# Reading an Interface by Substitution: A Nanobody on a Hemerythrin-like Domain

The target was a hemerythrin-like domain-containing protein from Pseudomonadota. Such domains are typically helical bundles that can carry iron.

Target sequence: MAMNKSHAPAAQKGVLGMLIDDHREAQRLFKEFKSAKDPARQEEIVRHACTALTAHTKIEEEHFYPFLRDADADAFGSLLDEATVEHASAKDLIAQLEAMKPADDLYEAHFTVLGEYTNHHIKEEEDELFPKVIDKAIDLRGLEKPMEDTRREAMSAKASA

The binder was a nanobody, a single antibody domain that touches its target mostly through three loops, CDR1, CDR2 and CDR3. Residues are numbered sequentially along each chain as shown.

Starting binder sequence: QVQLQESGGGLVQAGGSLRLSCKASGITSNFYFATWYRQAPGKERELVALIVSGYGAGTVDSVKGRFTISRDNVQNTVYLEMNNLKPEDTAVYYCNAMFEGRFISYWGQGTQVTVSS

Predicted starting complex, target first:
């Protein structure tokens, strides 16, 4: 069952809501790609998803995951280790896609693979990590600004490149 | 526990051929997605070939017609057949693979290919 951001307590709602919004945007892009027939539109969707996922993993690795590990390594360590390995796999897929064009025969297949990996990662976070953050009453409000700033910078850097 | 081991590299003269193998151990699932990369000294790792279950195989333009990727699920092995080798193909070749039902990619240790002029 996908997590509903409206159910998160005030101390976690801002950060978890931001992350869940990223998750829903990624899922929307994967769904939209399935019906996109125009190569220019396909490339636009893929590049948008790759940029968004890159920014998403960056805010998690630079802010969210370290904060959780510092707060309670025993409670979160295993989940964060697994998430970090999954991020590394997603980064490999993203780099491969960025070197490809829609005309490549495996372009659609490759984006489908990224989608499957992303959905699995989303499910692990929303079903296991986020509920544990709420259960442990971890106050995330101090992360809202730094995470917003990092996301904005990462989205801008990708657009300039 | 899952390990990928590349083999088949070595020294070959320009115009020669090699077949690289990437054998998986510690897993019972079939390959879902596998790629070959290469990295020459001082350069970034670059994609060379890929194969996706149910979709097929492909290569980058610089090796098209010379390199072929394939797989054998019975032997848990992905191959890279390299023909008409050129000095610019000199690099460490790595396989990266994902397996059905697993959501983590694995890397091998690499195998050196050296093409002399």
């Amino acid at each position: 069952m996908a997590m509903n951001k409206s159910h998160a307590p005030a101390a976690q709602k801002g950060v978890l809501g931001m992350l869940i919004d990223d998750h829903r945007e990624a899922q929307r892009l994967f769904k939209e790609f399935k019906s996109a027939k125009d190569p220019a539109r396909q490339e636009e969707i893929v590049r948008h998803a790759c940029t968004a996922l890159t920014a998403h993993t960056k805010i998690e690795e630079e802010h969210f995951y370290p904060f959780l590990r510092d707060a309670d390594a025993d409670a979160f360590g295993s989940l964060l280790d697994e998430a970090t390995v999954e991020h590394a796999s997603a980064k490999d897929l993203i780099a491969q896609l960025e070197a490809m064009k829609p005309a490549d025969d495996l372009y659609e297949a490759h984006f489908t693979v990224l989608g499957e990996y992303t959905n699995h990662h989303i499910k692990e976070e929303e079903d296991e990590l986020f509920p544990k953050v709420i259960d442990k009453a971890i106050d995330l409000r101090g992360l809202e600004k730094p995470m917003e700033d990092t996301r904005r910078e990462a989205m801008s850097a990708k657009a300039s490149a | 526990q899952v390990q990928l081991q590349e083999s088949g590299g070595g020294l070959v003269q320009a115009g020669g051929s090699l077949r690289l193998s990437c054998k998986a151990s510690g897993i019972t699932s079939n390959f879902y997605f596998a790629t070959w990369y290469r990295q020459a000294p001082g350069k970034e790792r670059e994609l060379v070939a890929l194969i996706v279950s149910g979709y097929g195989a492909g290569t980058v333009d610089s090796v098209k017609g010379r390199f072929t990727i394939s797989r054998d699920n019975v032997q848990n092995t992905v191959y890279l057949e390299m023909n008409n080798l050129k000095p610019e193909d000199t690099a460490v070749y790595y396989c990266n693979a994902m397996f059905e039902g697993r959501f983590i990619s694995y890397w091998g240790q690499g195998t050196q290919v050296t093409v002399s002029s």

Every structure and every effect on binding described here was computed by a structure prediction model; nothing was measured.

In its modelled pose, the starting design lay mainly across target helices. From CDR1, Tyr32 packed on the target's Val113 and Glu116 and hydrogen-bonded to Glu116, while Phe33 packed on Leu93, Gln96 and His110. From CDR2, Leu50 met the target's Leu106, and Val52 and Tyr55 met Ala109. From CDR3, Met98, Phe103 and Ile104 covered nonpolar and aromatic ground, and Ser105 hydrogen-bonded to the target's Ser89. Framework residues Tyr37 and Trp107 hydrogen-bonded to Gln96 and Asp92.

Each variant below was built on the incumbent, the best design so far, and replaced it only if predicted to bind better.

## Glycine 56 to serine

Against the target, the glycine 56 to serine variant was predicted to perform far worse than the incumbent, which stayed in place. Gly56, in CDR2, had only grazed the target's Leu106. The serine variant gave no pose reliable enough to read contacts from. A likely reason is size: even a small added side chain may have been too much here.

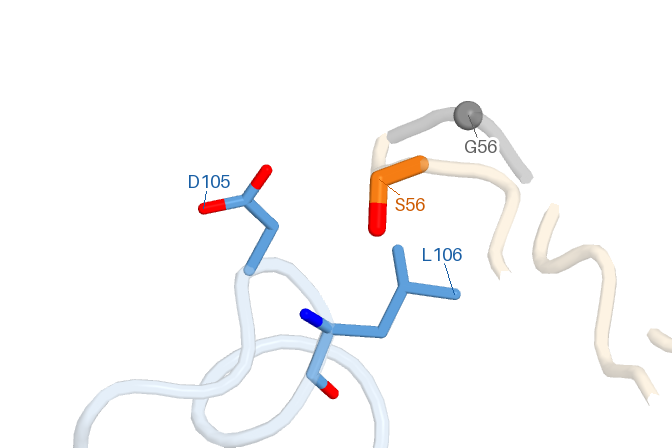
Glycine 56 (gray) to serine (orange), laid onto the earlier design's pose, with the target's Asp105 and Leu106 in blue. Only one of the repeated predictions is pictured each time, with dashes for its possible hydrogen bonds; the description keeps to bonds found in a majority of the models.

## Valine 52 to phenylalanine

Predicted affinity for valine 52 to phenylalanine was badly compromised, and the incumbent stood. Val52, in CDR2, had packed on the target's Ala109. With phenylalanine, the model could not place the binder dependably. The larger aromatic ring was probably too bulky for a spot that valine had filled.

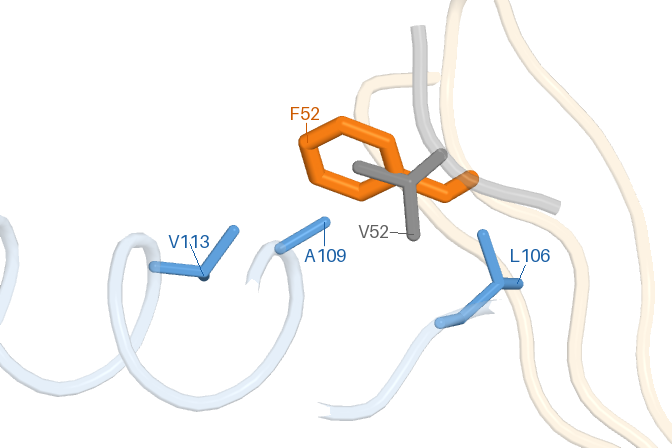
Valine 52 to phenylalanine, with the target's Leu106, Ala109 and Val113.

## Tyrosine 32 to histidine, tyrosine 55 to tryptophan, isoleucine 104 to leucine

The form carrying these three mutations was predicted to grip the target less tightly than the incumbent, which was kept. Tyr32 had both packed and hydrogen-bonded at Glu116, Tyr55 had packed on Ala109, and Ile104 in CDR3 had packed on the target's Val85. No trustworthy interface emerged for the replacements, so the loss cannot be assigned to any one of them.

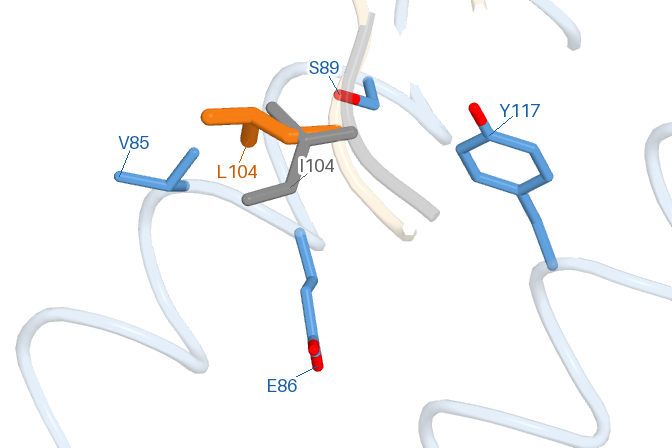
Isoleucine 104 to leucine, laid onto the earlier design's pose, with the target's Val85, Glu86, Ser89 and Tyr117.

## Tyrosine 32 to leucine, tyrosine 55 to leucine, glycine 56 to proline

On the matter of this trio, binding was predicted to suffer, and the incumbent was unchanged. Leucine at 32 cannot form a side-chain hydrogen bond, so the one Tyr32 had made to the target's Glu116 was probably forfeited. The two CDR2 mutations changed the neighborhood of Ala109 and Leu106 at the same time. With the modelled pose uncertain, their shares remain unknown.

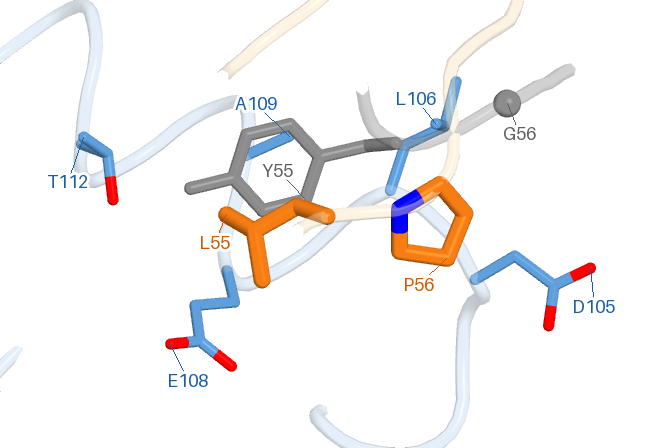
Tyrosine 55 to leucine and glycine 56 to proline, with the target's Asp105, Leu106, Glu108, Ala109 and Thr112.

## Tyrosine 55 to arginine, arginine 102 to valine, isoleucine 104 to leucine

Adding these three mutations to the binder was expected to make binding weaker, so the incumbent held. Tyr55 had packed on Ala109 and Ile104 on Val85. Arg102, in CDR3, had hydrogen-bonded to the target's Tyr117 through its backbone, a contact that does not depend directly on the side chain. The model offered no dependable new contacts, and the result does not separate the three.

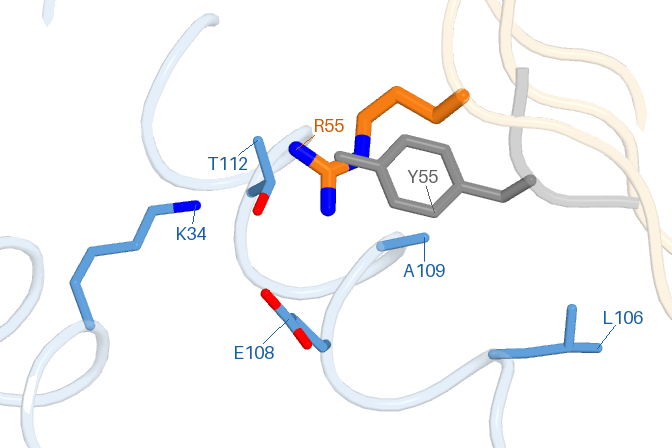
Tyrosine 55 to arginine, with the target's Lys34, Leu106, Glu108, Ala109 and Thr112.

## Phenylalanine 33 to tyrosine, phenylalanine 103 to arginine

Against the target, this double variant was predicted to perform far worse than the incumbent, which remained the reference. Phe33 had packed on Leu93, Gln96 and His110; Phe103, in CDR3, had packed on Glu116, Tyr117 and His120. Replacing Phe103 with a charged arginine likely cost aromatic packing, although the tyrosine at 33 may have contributed too. The new interface could not be read with confidence.

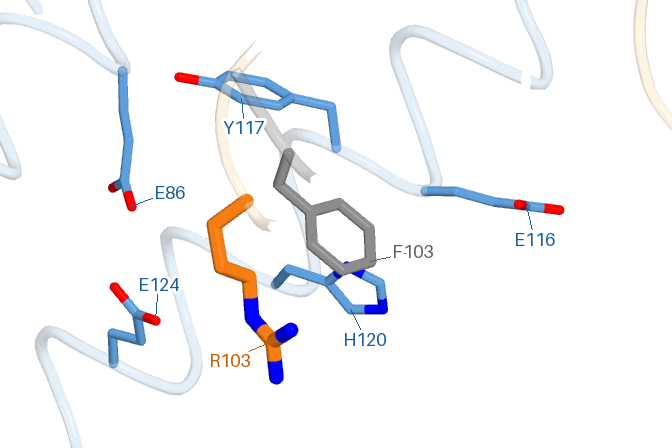
Phenylalanine 103 to arginine, with the target's Glu86, Glu116, Tyr117, His120 and Glu124.

## Serine 105 to aspartate

Predicted affinity for serine 105 to aspartate was compromised, and the incumbent stayed. Ser105, in CDR3, had hydrogen-bonded to the target's Ser89 through both side chain and backbone. The aspartate version had no well-determined pose. Its negative charge was probably unwelcome near the target's acidic Asp92.

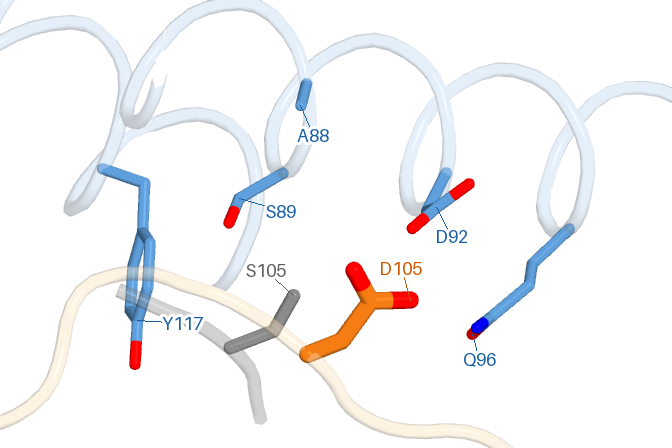
Serine 105 to aspartate, with the target's Ala88, Ser89, Asp92, Gln96 and Tyr117.

## Tyrosine 55 to serine, glycine 58 to aspartate, serine 105 to proline

The form with these three mutations was predicted to grip the target far less tightly, leaving the incumbent untouched. Tyr55 had covered Ala109, Gly58 had only brushed Leu106, and Ser105 had hydrogen-bonded to Ser89. Proline has no side-chain hydrogen-bonding group, so part of that last contact was probably lost. The placement was too uncertain to show which mutation mattered most.

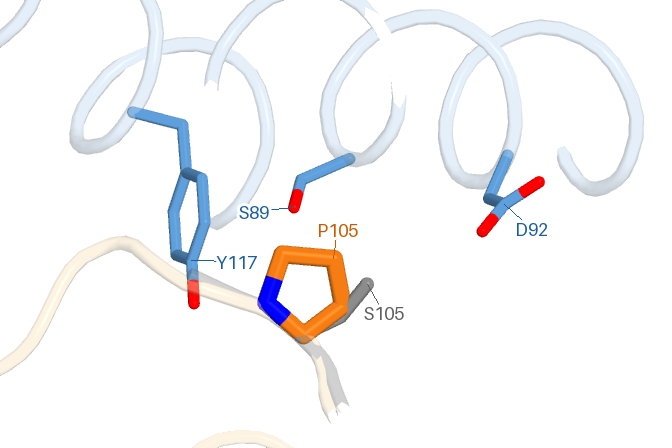
Serine 105 to proline, laid onto the earlier design's pose, with the target's Ser89, Asp92 and Tyr117.

## Tyrosine 32 to arginine, phenylalanine 33 to leucine, tyrosine 55 to glutamate

On the matter of these three mutations together, binding was predicted to improve, and the variant became the new incumbent. Arg32 still packed on the target's Val113, and now formed a salt bridge with Glu116, a natural match of opposite charges that plausibly helped. Leu33 kept only the packing on His110, while Glu55 still packed on Ala109. Elsewhere, Thr35 gained a hydrogen bond to Gln96, Leu50 reached Met100 and Val52 reached Leu106. The gain belongs to the set, not to any one member.

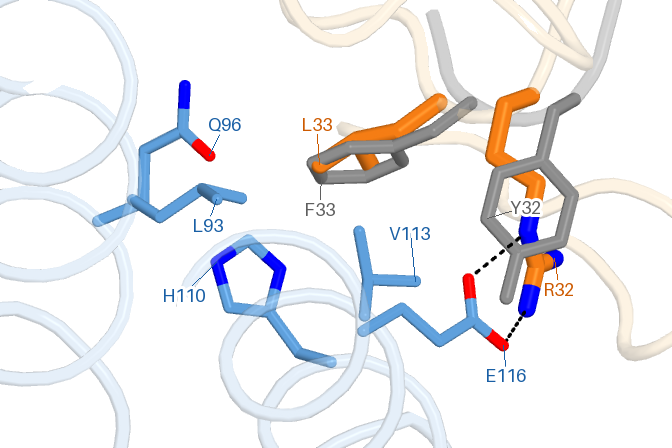
Tyrosine 32 to arginine and phenylalanine 33 to leucine, with the target's Leu93, Gln96, His110, Val113 and Glu116.

## Isoleucine 104 to tryptophan

Adding tryptophan at 104 to the new incumbent was expected to make binding weaker, so the mutation was not carried forward. Trp104 kept the packing on Val85 and added Glu82. Yet Arg32 lost its packing on Val113, and Val52 lost Leu106. The large side chain may have gained local contact at the expense of the fit elsewhere.

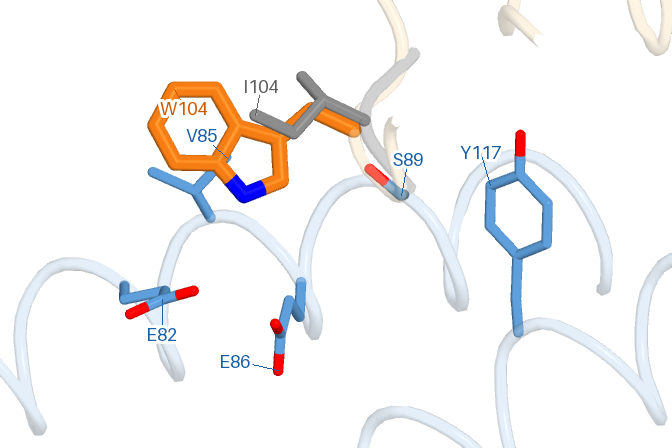
Isoleucine 104 to tryptophan, with the target's Glu82, Val85, Glu86, Ser89 and Tyr117.

## Isoleucine 104 to alanine

Against the target, the isoleucine 104 to alanine variant was predicted to perform better than the incumbent and took its place. This is instructive, because visible contact shrank: Ala104 only skimmed Val85, Ser89 and Tyr117, and the backbone hydrogen bond from Ser105 to Ser89 disappeared. The contacts do not explain the gain. A smaller side chain may simply have suited this position better.

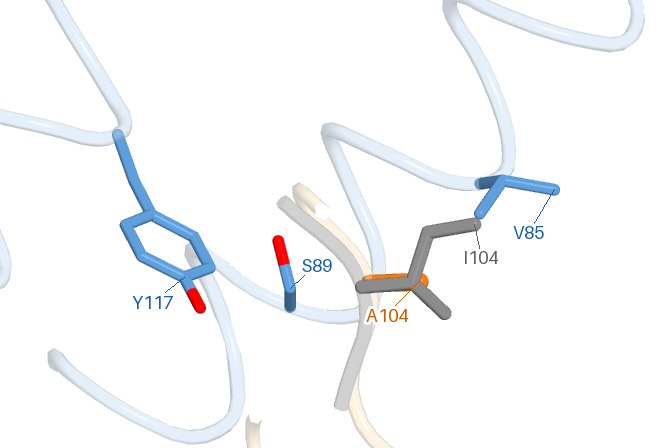
Isoleucine 104 to alanine, with the target's Val85, Ser89 and Tyr117.

## Leucine 50 to isoleucine

Predicted affinity for leucine 50 to isoleucine was essentially unaltered, so the incumbent kept its leucine. Leu50, in CDR2, packed on the target's Met100 and Leu106; isoleucine kept both and added His110. The two side chains are similar in size and equally nonpolar, which probably explains the near tie.

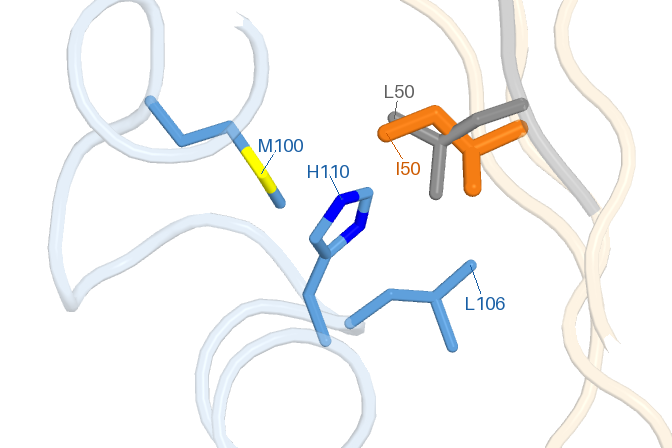
Leucine 50 to isoleucine, with the target's Met100, Leu106 and His110.

## Leucine 50 to phenylalanine, glycine 56 to aspartate, phenylalanine 99 to tyrosine

The form with these three mutations was predicted to grip the target far less tightly, and the incumbent stayed. The binder settled into a different pose. Phe50 packed on Ala109, Thr112 and Val113 instead of Met100 and Leu106; Asp56 had no steady partner; and Tyr99, in CDR3, moved from the edge of Tyr117 to the edge of His120. The bulk of Phe50 may have encouraged the shift, but the trial does not isolate it.

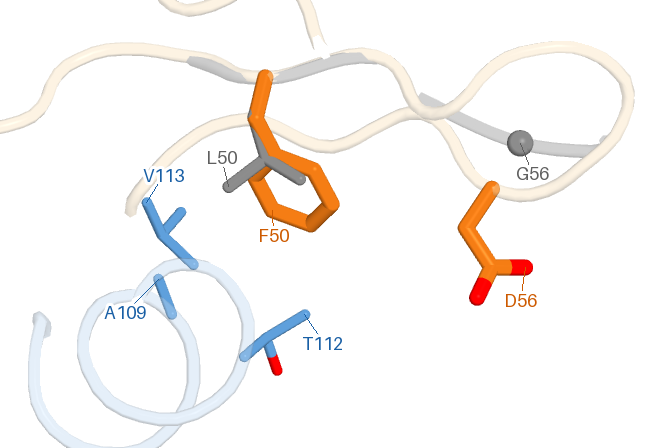
Leucine 50 to phenylalanine and glycine 56 to aspartate, with the old binder laid onto the new pose and the target's Ala109, Thr112 and Val113.

## Leucine 33 to glutamate, arginine 102 to leucine, serine 105 to leucine

On the matter of this trio, binding was predicted to suffer severely, and none of it was kept. In the incumbent, Leu33 packed on His110, Arg102 made its backbone hydrogen bond to Tyr117, and Ser105 packed on Ser89 and hydrogen-bonded to Asp92. Leucine at 105 cannot make a side-chain hydrogen bond, a probable part of the cost. The model settled on no clear pose, so the rest is unresolved.

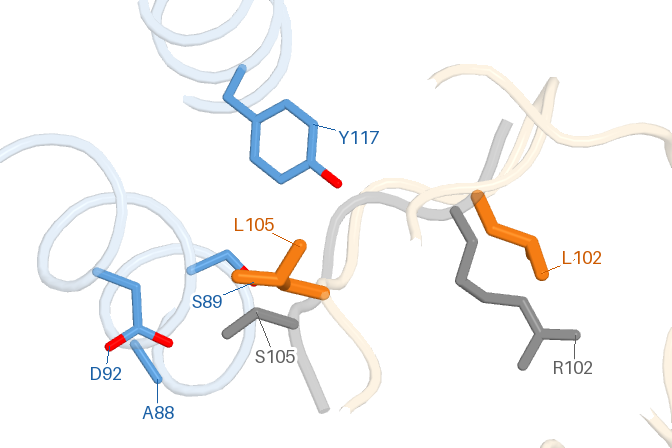
Arginine 102 to leucine and serine 105 to leucine, with the target's Ala88, Ser89, Asp92 and Tyr117.

## Valine 52 to arginine, alanine 57 to glycine, arginine 102 to glutamate

Adding these three mutations was expected to make binding much weaker, and the incumbent survived. Val52 had packed on Leu106 and Ala109, a nonpolar setting where a long, charged arginine was probably a poor match. Ala57 had barely met Leu106, and Arg102 had used its backbone to reach Tyr117. No reliable contacts were predicted for the replacements, and their effects remain entangled.

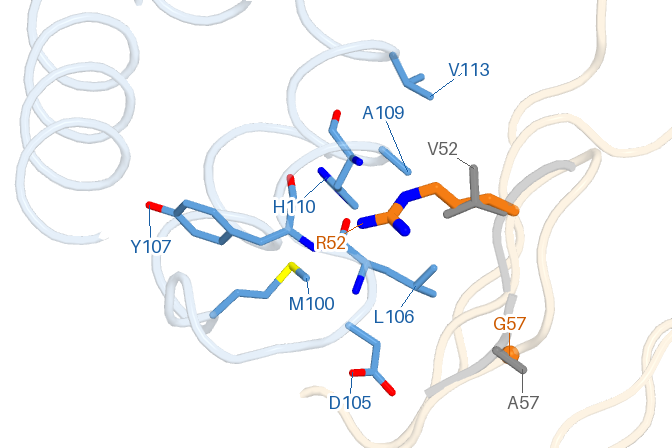
Valine 52 to arginine and alanine 57 to glycine, laid onto the earlier design's pose, with the target's Met100, Asp105, Leu106, Tyr107, Ala109, His110 and Val113.

## Arginine 32 to histidine

Against the target, the arginine 32 to histidine variant was predicted to perform far worse than the incumbent, which kept its arginine. Arg32 had packed on Val113 and paired with Glu116 in a salt bridge. Histidine is smaller and often uncharged at neutral pH, so it was probably a weaker partner for the glutamate. Its own contacts could not be modelled confidently.

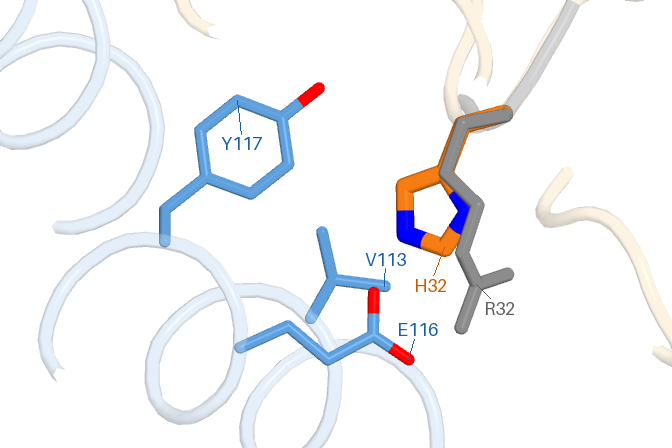
Arginine 32 to histidine, laid onto the earlier design's pose, with the target's Val113, Glu116 and Tyr117.

## Valine 52 to isoleucine, glutamate 55 to tyrosine

Predicted affinity for this pair was improved, and both mutations entered the incumbent. Ile52 kept the packing on Leu106 and Ala109 and added His110. Tyr55 packed on Ala109, where Glu55 had been only skimming Leu106. The extra nonpolar and aromatic contact plausibly helped, though the pair was not separated. Asp61, in the framework, gained a salt bridge with the target's Lys101 but also sat near the like-charged Asp104. Phe103 gained a backbone hydrogen bond to Ser89, while Leu33 lost His110.

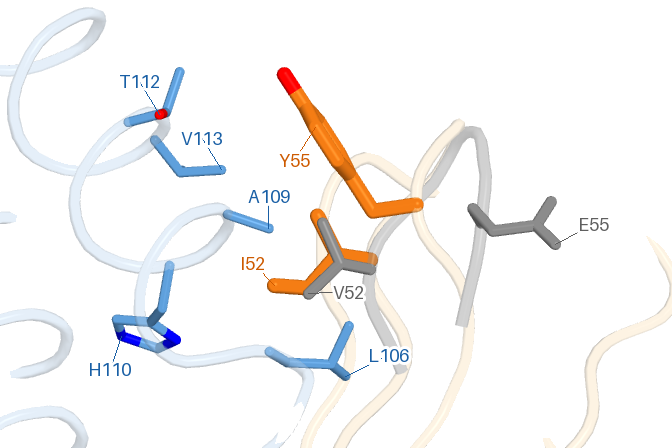
Valine 52 to isoleucine and glutamate 55 to tyrosine, with the target's Leu106, Ala109, His110, Thr112 and Val113.

## Arginine 32 to proline, threonine 35 to valine

The form with these two mutations was predicted to grip the target far less tightly, so neither was retained. Pro32 found no steady partner in place of the salt bridge with Glu116. Val35, also in CDR1, packed on Val113 but gave up Thr35's hydrogen bond to Gln96. The pose changed as well. Losing two polar contacts probably hurt, in proportions that cannot be told.

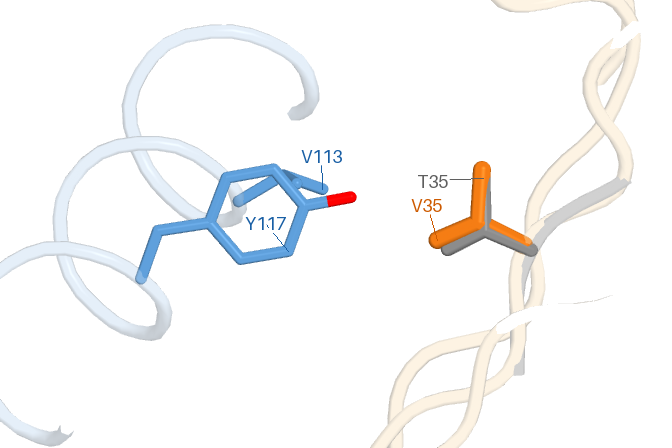
Threonine 35 to valine, with the old binder laid onto the new pose and the target's Val113 and Tyr117.

## The final design

The overall best was the incumbent with Arg32, Leu33, Ile52 and Ala104 in place of the starting residues, and with tyrosine restored at 55. It was predicted to bind far better than the starting design, through a confidently modelled interface.

Final binder sequence: QVQLQESGGGLVQAGGSLRLSCKASGITSNFRLATWYRQAPGKERELVALIISGYGAGTVDSVKGRFTISRDNVQNTVYLEMNNLKPEDTAVYYCNAMFEGRFASYWGQGTQVTVSS

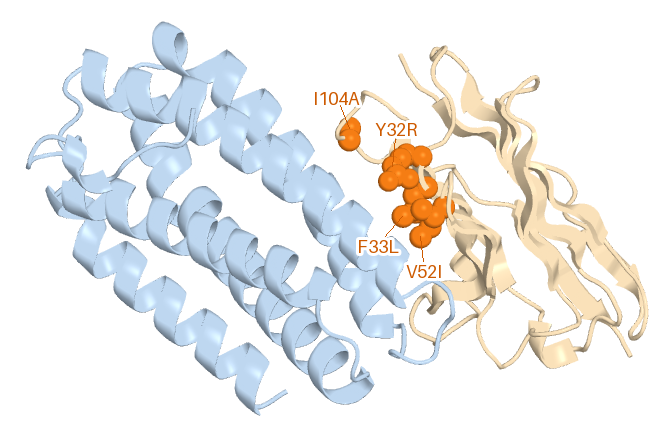
The whole final complex, target in pale blue and binder in pale orange, with side chains that differ from the start as orange spheres.

## What this target wants from a binder

In CDR1, the predictions favor a positive charge at 32, facing the target's Glu116: arginine came in with a favorable set, and changing it to histidine alone was costly. Leucine at 33 belonged to that same set, so its own merit is unproven. Threonine at 35 is worth keeping for its hydrogen bond to Gln96, though its replacement was tried only alongside another mutation.

In CDR2, the stretch around Met100, Leu106, Ala109 and His110 favors nonpolar side chains of moderate size. Leucine and isoleucine were interchangeable at 50. At 52, valine and isoleucine suited the site, while phenylalanine alone was strongly disfavored. Tyrosine at 55 is a sensible choice, although glutamate also appeared in an improved set. Glycine at 56 is best left alone.

In CDR3, position 104 favors a small side chain: alanine was predicted to beat isoleucine, and tryptophan to fall short of it. Serine at 105 suits the polar ground of Ser89 and Asp92, and aspartate there was disfavored. Phe103 offers aromatic packing on Tyr117 and His120 that is best preserved. Changes at 102 appeared only in losing combinations, so caution is reasonable, but the cause is unknown.

The broader lesson is to match charge at Glu116, keep the CDR2 contact nonpolar without overfilling it, and avoid adding acid near Asp92. More contact did not always mean a better prediction, as position 104 showed.